Nanobody design against a PTS EIIA type-2 domain

A histidine sits on a strand at the heart of this site, with an arginine nearby and a helical stretch of largely hydrophobic side chains to one side. It belongs to our target, a PTS EIIA type-2 domain-containing protein from Lactobacillaceae.

Here is the target sequence, which may be one domain of the protein: MITSCRQEDALTELERAVTQQHVIDKPIDQLVDDIKKREQLGSTEIYPGIMMPHINEPYVNQTTVVVTRFTQQAKLLGHSGIRAAIFVLTNGATDALAEFMHLLVDPRPFEYLLDRHHTNADVKNYFIKGGEN

And here is the starting nanobody: QVQLQESGGGLVQPGGSLTLSCAASGYTFRKYSMGWFRQAPGKENEGVAAINGGSIMITYADSVKGRFTISRDNAKDTVYLRMNSLKPEDTAIYYCASMVIPDIYTKGPDYWGQGTQVTVSS

Predicted complex (target, then binder):
């Protein structure tokens, strides 16, 4: 799922996506707390201005990726200057998750994501097509 | 089937160096993240370092930052841990692990090697 938000609402966009698709078997506060706890152990920033907050827990019903792009640089999970977040929710390894993570082996997907000339639909198609744009 | 085999452990003096290797087989190595974990006598398993398939996402435990370097060679299906400035506290069995997300804090190695002993003693 690809969304855009103003500087303050990436966790709200995650919450909406998770609730609408019944992604988890626990209250949404548990998910948010687990994401925050993980970030306290070390930053999940994977590229300048891009974070990948993630969890791997049994209460996740299906592996879900939510990409949120900020219209302007934002603060997220205590980090400033953030342009996008790639939330990864999983309950274990799947071939689909491994293929998604394999797209992240070079900088091109990140540069595509950050280029504001690309619409949210363009970004979604890029990741669905395995980076062939 | 997935197989991970560690090598390169041994006895070394404090301040010394050692490089561990882990040979992988039975899956498409370059698509998966790899990690090193360790277990000291009487302690719980501890994440040490992780690296993604492209070597652009790398994580270290605070206790080893600046001293240890994780790397990988996708042509040889091998992951490495170069350990410098070794301390007695680094004494442990070191395990190679395969995972999807390159993170030592998130629950998640799917496959484990058998381990190799590193002992740091004068």
């Amino acid at each position: 799922m690809i969304t855009s938000c103003r500087q303050e609402d990436a966790l709200t966009e995650l919450e909406r996506a998770v609730t609408q698709q019944h992604v988890i078997d626990k209250p949404i506060d548990q998910l948010v707390d687990d994401i925050k706890k993980r970030e306290q152990l070390g930053s999940t920033e994977i590229y300048p201005g891009i974070m990948m907050p993630h969890i791997n827990e049994p209460y996740v019903n299906q592996t879900t990726v939510v990409v949120t792009r900020f219209t302007q640089q934002a603060k997220l999970l205590g980090h400033s200057g953030i342009r996008a977040a790639i939330f990864v929710l999983t309950n274990g390894a799947t071939d689909a998750l491994a293929e998604f993570m394999h797209l992240l082996v070079d900088p091109r997907p990140f540069e595509y994501l950050l280029d504001r000339h690309h619409t949210n639909a363009d970004v979604k198609n890029y990741f669905i097509k395995g980076g062939e744009n | 089937q997935v197989q991970l085999q560690e090598s390169g452990g041994g006895l070394v003096q404090p301040g010394g160096s050692l490089t561990l290797s882990c040979a992988a087989s039975g899956y498409t190595f370059r698509k998966y993240s790899m990690g090193w974990f360790r277990q000291a006598p009487g302690k719980e398993n501890e994440g040490v370092a992780a690296i993604n398939g492209g070597s652009i996402m790398i994580t270290y435990a605070d206790s080893v930052k600046g001293r240890f370097t994780i790397s990988r060679d996708n042509a040889k299906d091998t992951v490495y841990l170069r350990m410098n400035s070794l301390k007695p506290e680094d004494t442990a069995i070191y395990y190679c692990a395969s995972m999807v997300i390159p993170d030592i804090y998130t629950k998640g190695p799917d496959y484990w090697g058998q381990g190799t002993q590193v002992t740091v003693s004068s």

Numbering runs sequentially along each chain, with no antibody scheme applied. That histidine is the target's His54, and the nanobody reaches it with CDR3, while CDR1 and CDR2 lie along the target from Ala98 to Asp106. Every structure here, and every shift in binding, comes from computation and not from measurement. Each round edits the working design, meaning the best one so far.

Round 1. We begin with G54W in CDR2, which is predicted to impair binding. The glycine only grazes the target's Val105, whereas tryptophan rests against both Val105 and Pro107. But the binder's Asn52 loses its hydrogen bond to the backbone of target Leu104, and contacts with target Ala98 and Asp106 go too. The added bulk may displace its neighbours, and glycine stays.

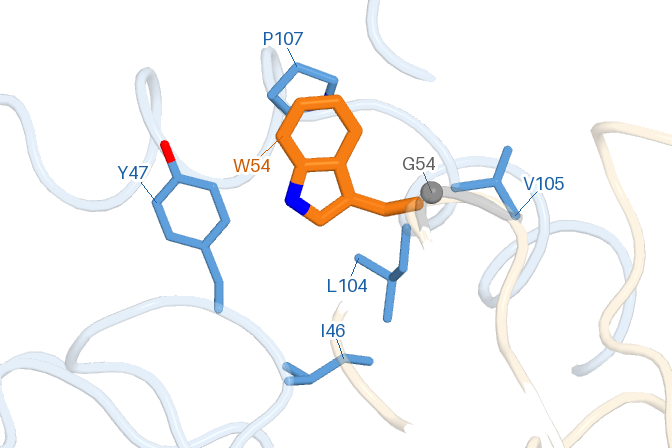
G54W near target Val105 and Pro107, with the old binder laid onto the new pose, the old side chain gray, the new one orange and target residues blue. In every panel, a dashed line is a polar contact in that particular model; the text goes by what most predictions agree on, which may be fewer bonds.

Round 2. G54S in CDR2, together with I101S in CDR3, is predicted to impair binding severely. The isoleucine lies against target His54 in the working design, and the variant cannot be placed reliably on the target. A small polar serine may leave that surface poorly covered, though either edit could be responsible. Neither is kept.

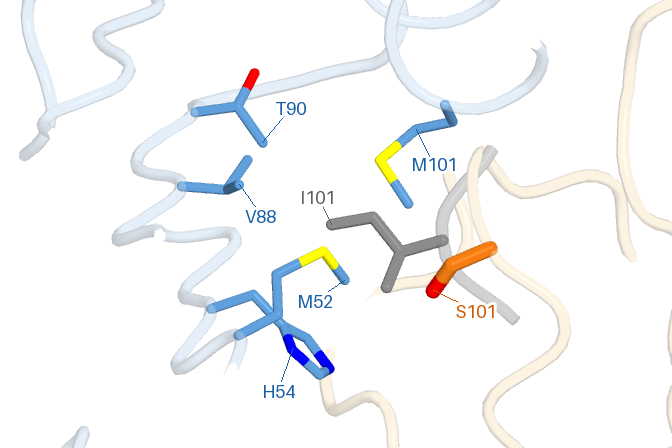
I101S among target Met52, His54 and Met101.

Round 3. With K31T in CDR1 and I56A in CDR2, predicted binding is about the same. Threonine trades the lysine's salt bridge to target Glu99 and its contact with His102 for a contact with Ala98. Alanine scarcely reaches target Val105, where isoleucine meets both Val105 and Asp106. Other contacts with target Met101 and Leu104 disappear, but new polar links to Asn56, Glu57 and Asp95 may compensate. The working design stands.

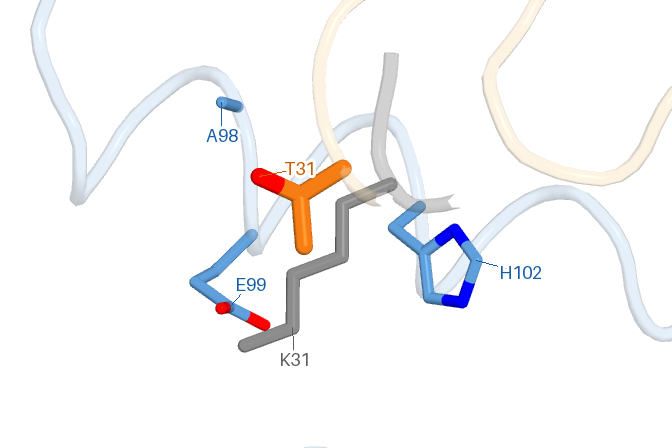
K31T beside target Ala98, Glu99 and His102.

Round 4. Two CDR3 edits, I101H and D103Y, are predicted to impair binding greatly. Both original residues touch target His54, and the aspartate also hydrogen-bonds to it while forming a salt bridge with target Arg38. Tyrosine cannot supply that negative charge, a plausible cause, but the edits come together and leave no dependable model to inspect. We drop both.

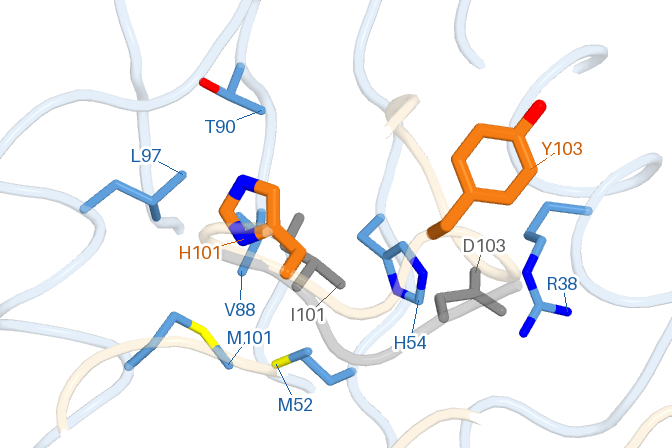
D103Y and I101H near target Arg38 and His54, with the variant laid onto the earlier design's pose.

Round 5. Next come I56M in CDR2 and D103S in CDR3, a pair predicted to impair binding sharply. Flexible methionine replaces the isoleucine against target Val105 and Asp106, and serine removes the charge facing target Arg38. The variant's position is uncertain, and it is set aside. Two setbacks now involve the binder's Asp103, which suggests its carboxylate matters without isolating it.

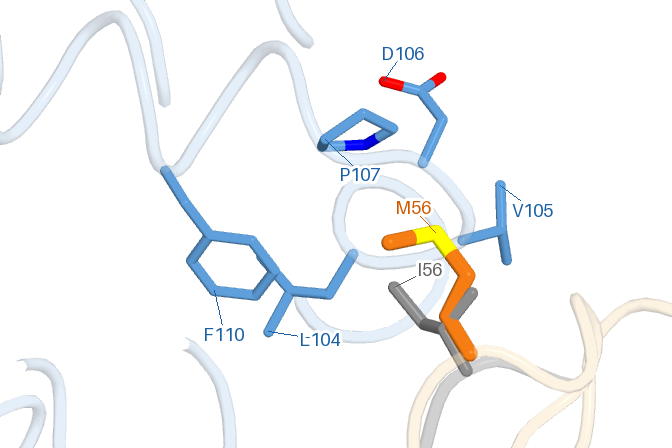
I56M beside target Val105, Asp106 and Phe110.

Round 6. I101L and T106L, both in CDR3, leave predicted binding essentially level. The binder's residue 101 shifts its contact from target His54 to target Met101. At binder position 106, leucine gives up threonine's hydrogen bond to target His54 but still leans on the ring, and touches Ile55 in place of Asn56. Hydrophobic contact may offset the lost bond. Neither edit goes forward.

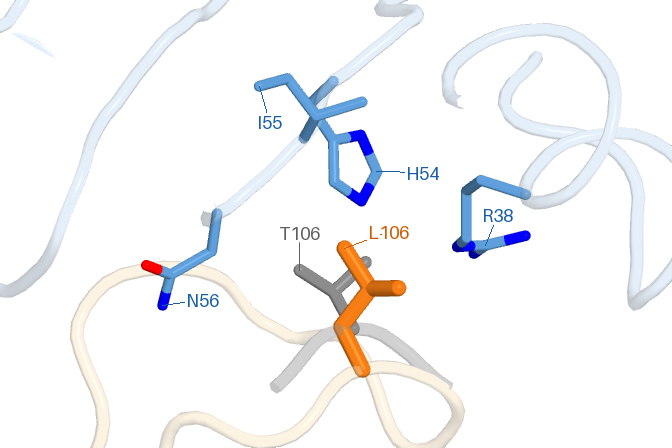
T106L next to target His54, Ile55 and Asn56.

Round 7. Combining G54F in CDR2 with I101H in CDR3 is predicted to impair binding heavily. No trustworthy arrangement emerges, so we can only infer why. Phenylalanine may crowd the loop near target Val105, while histidine may be too polar or the wrong shape for the isoleucine's place against target His54. The working design is unchanged.

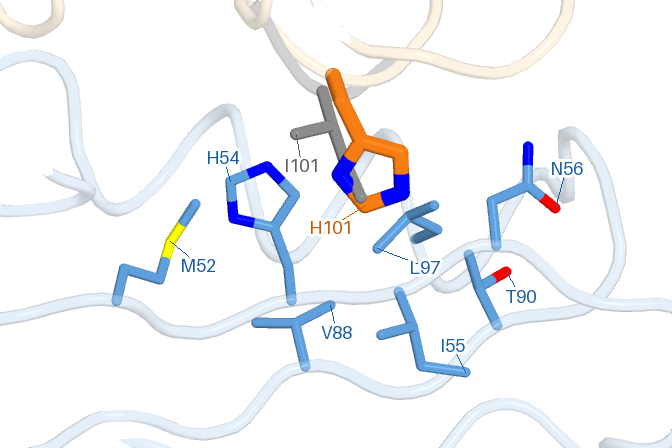
I101H among target Met52, His54 and Leu97.

Round 8. K31Y in CDR1 and K107R in CDR3 make little difference to predicted binding. Tyrosine keeps the contact with target His102 but loses the salt bridge to Glu99, which again looks dispensable. The binder's residue 107 hydrogen-bonds to target Asn56 through its backbone, something arginine does just as lysine does. Both lysines stay.

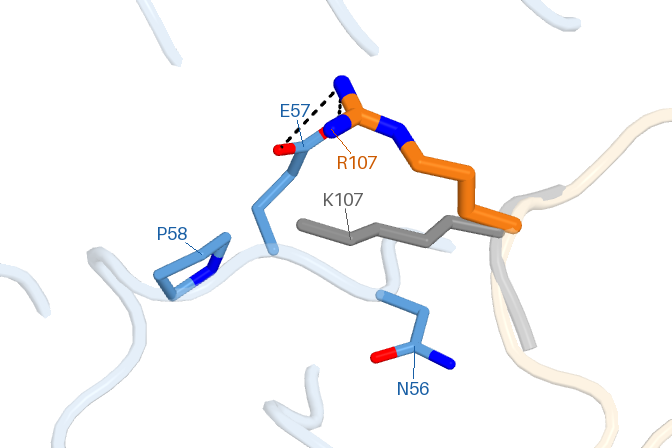
K107R near target Asn56, Glu57 and Pro58.

Round 9. After R30K and Y32N in CDR1, predicted binding holds roughly steady. Arginine and lysine alike only skim target His102, and the shorter asparagine loses most of the tyrosine's contact with target Ala98. That contact seems to contribute little, and we keep neither edit.

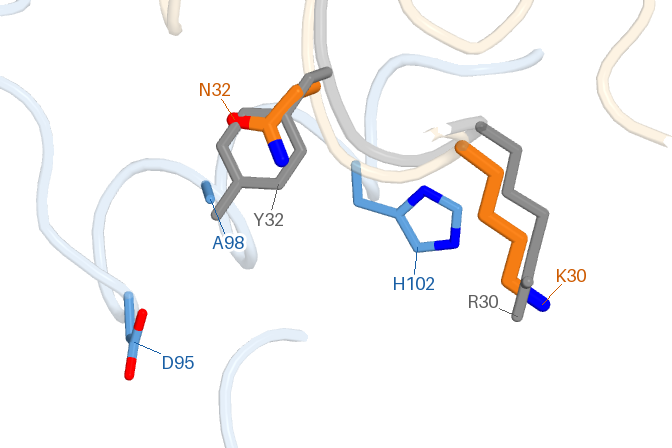
Y32N and R30K facing target Asp95, Ala98 and His102.

Round 10. R30W in CDR1 and I56F in CDR2 are together predicted to improve binding. Where arginine hardly reaches the target, tryptophan settles on its Val105. Phenylalanine keeps isoleucine's contacts with target Val105 and Asp106 and adds Leu104, Pro107 and Phe110. Broad aromatic rings plausibly suit this mostly nonpolar patch, outweighing the loss of the salt bridge to target Glu99 and a contact with Ala93. We cannot divide the credit, and both edits enter the working design.

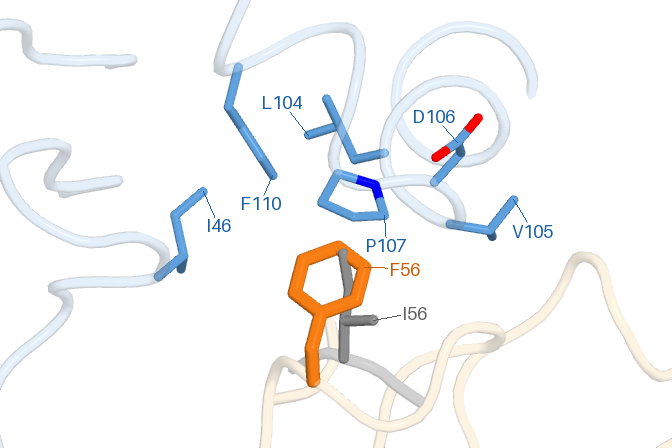
I56F beside target Leu104, Val105, Pro107 and Phe110.

Round 11. In CDR3, V100L with D110A is predicted to improve binding. The longer leucine keeps valine's contact with target Leu97 and reaches Ala93 and Ala98, while letting go of Met101. The aspartate only brushes target Ala93, and its replacement makes no lasting contact. The gain could reflect a better hydrophobic fit, removal of a charge near a nonpolar surface, or both. We carry the pair forward.

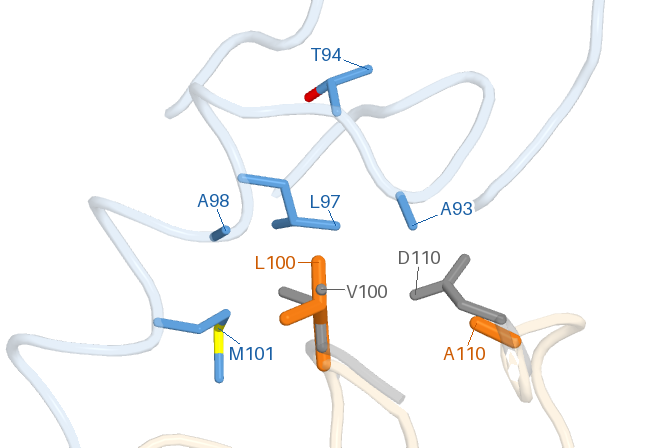
V100L and D110A near target Ala93, Leu97 and Ala98.

Round 12. The neighbouring CDR2 edits F56T and M57F are predicted to impair binding by a wide margin. Threonine makes a hydrogen bond to the backbone of target Val105 but surrenders the ring's broad coverage. The new phenylalanine touches only target Ile46, where methionine also reaches Leu104 and Phe110. The binder's Asn52 loses its hydrogen bond as well. Apparently a ring one position along is no substitute, and both edits are discarded.

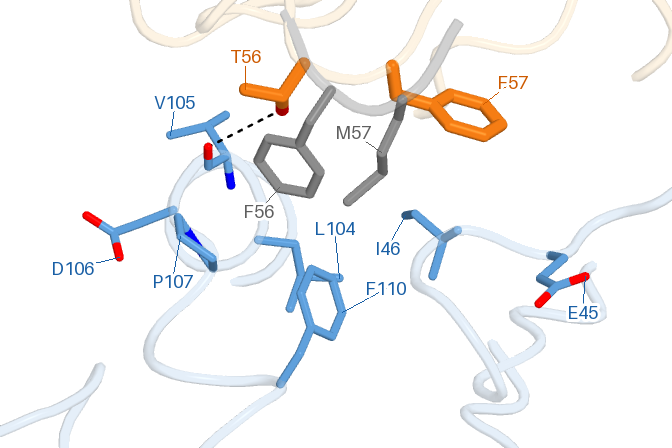
F56T and M57F beside target Ile46, Val105 and Phe110.

Round 13. On its own, Y105L in CDR3 is predicted to impair binding. Leucine meets the same target residues as tyrosine, Arg38 and Leu41, so the local contacts do not explain the result. The flat ring may cover them better, and farther off the binder's Met57 slips from target Leu104 and Phe110. Tyrosine remains.

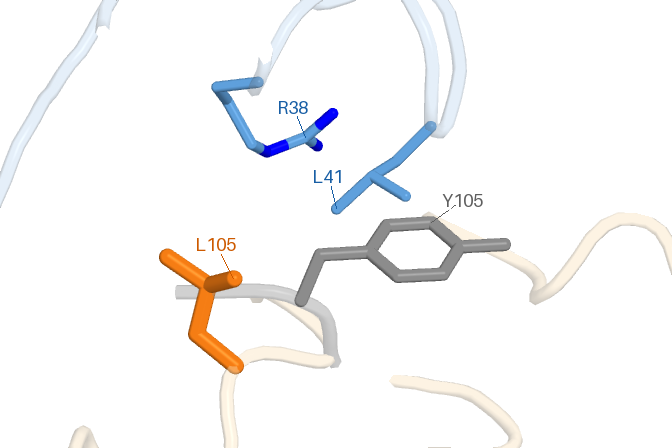
Y105L against target Arg38 and Leu41.

Round 14. The single edit M57A in CDR2 is predicted to improve binding. Alanine retains target Ile46 but gives up Leu104 and Phe110. Meanwhile the binder's Phe56 exchanges target Leu104 for Tyr47, its Leu100 gains target Met101, and its Ile101 gains target Met52. A smaller side chain here may let the surrounding loops seat more closely. Alanine joins the working design.

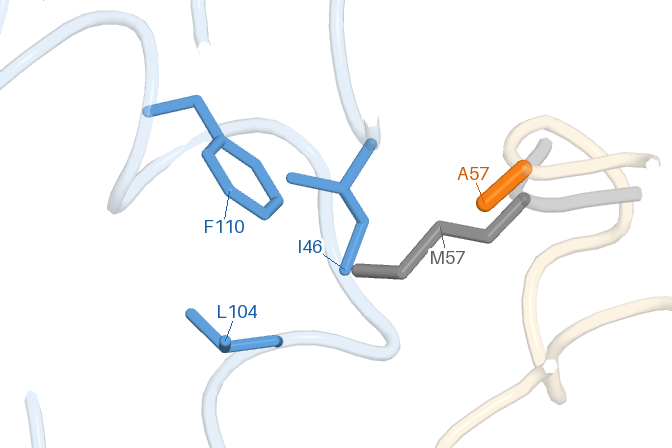
M57A near target Ile46, Leu104 and Phe110.

Round 15. Pairing G54N in CDR2 with Y105L in CDR3 is predicted to impair binding drastically. By now the tyrosine hydrogen-bonds to the backbone of target Leu41, besides lying against it and Arg38, and leucine has no hydroxyl to offer. Asparagine may also strain a loop suited to glycine. With no reliable placement of the variant, both ideas remain inferences, and neither edit is kept.

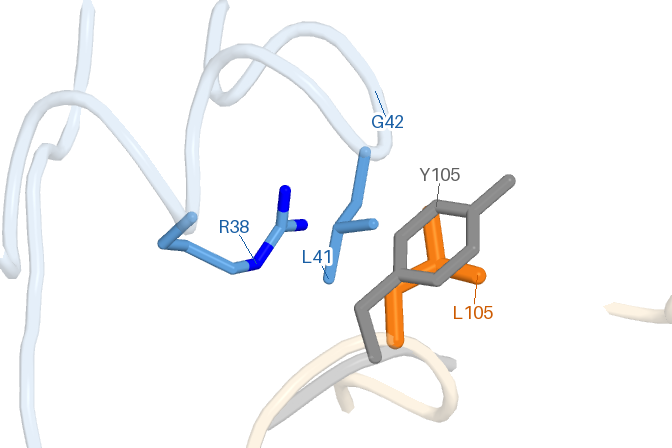
Y105L beside target Arg38, Leu41 and Gly42.

The best design overall is the working design from round 14, carrying R30W, I56F, M57A, V100L and D110A. It is predicted to bind far better than the starting nanobody, and its interface is modelled with confidence.

Its sequence is: QVQLQESGGGLVQPGGSLTLSCAASGYTFWKYSMGWFRQAPGKENEGVAAINGGSFAITYADSVKGRFTISRDNAKDTVYLRMNSLKPEDTAIYYCASMLIPDIYTKGPAYWGQGTQVTVSS

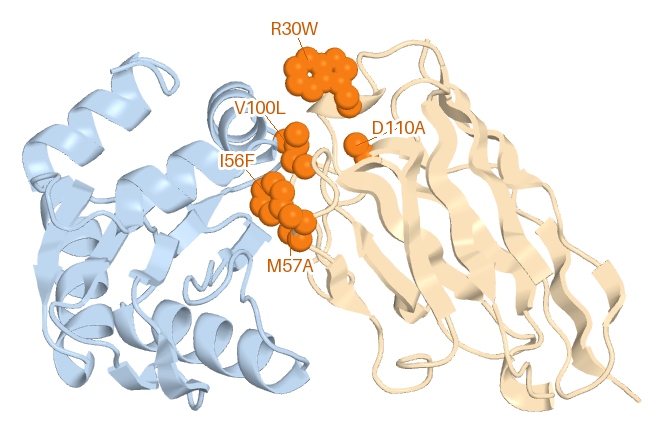
The whole final complex, with the target pale blue, the binder pale orange and the side chains that differ from the start as orange spheres.

So what does this target want? Around its His54 and Arg38, the predictions favor a polar anchor from CDR3: a carboxylate at Asp103, flanked by aromatic Tyr105 and a hydrophobic side chain at 101. The binder's Thr106 adds hydrogen bonds, though leucines at 101 and 106 are tolerated together.

Along the target's nonpolar stretch, they favor a binder with leucine at 100 against target Leu97, and aromatic rings at 30 and 56 around target Val105, although each arrives as half of a pair. They also favor a small alanine at binder position 57, with Asn52 still bonded to the target's backbone.

The binder's positions 31, 32 and 107 look more forgiving. What the predictions discourage is bulk at its Gly54, leucine in place of Tyr105, and moving the ring from 56 to 57. On the evidence of paired edits only, they also argue against a polar side chain at 101 or losing the charge at 103.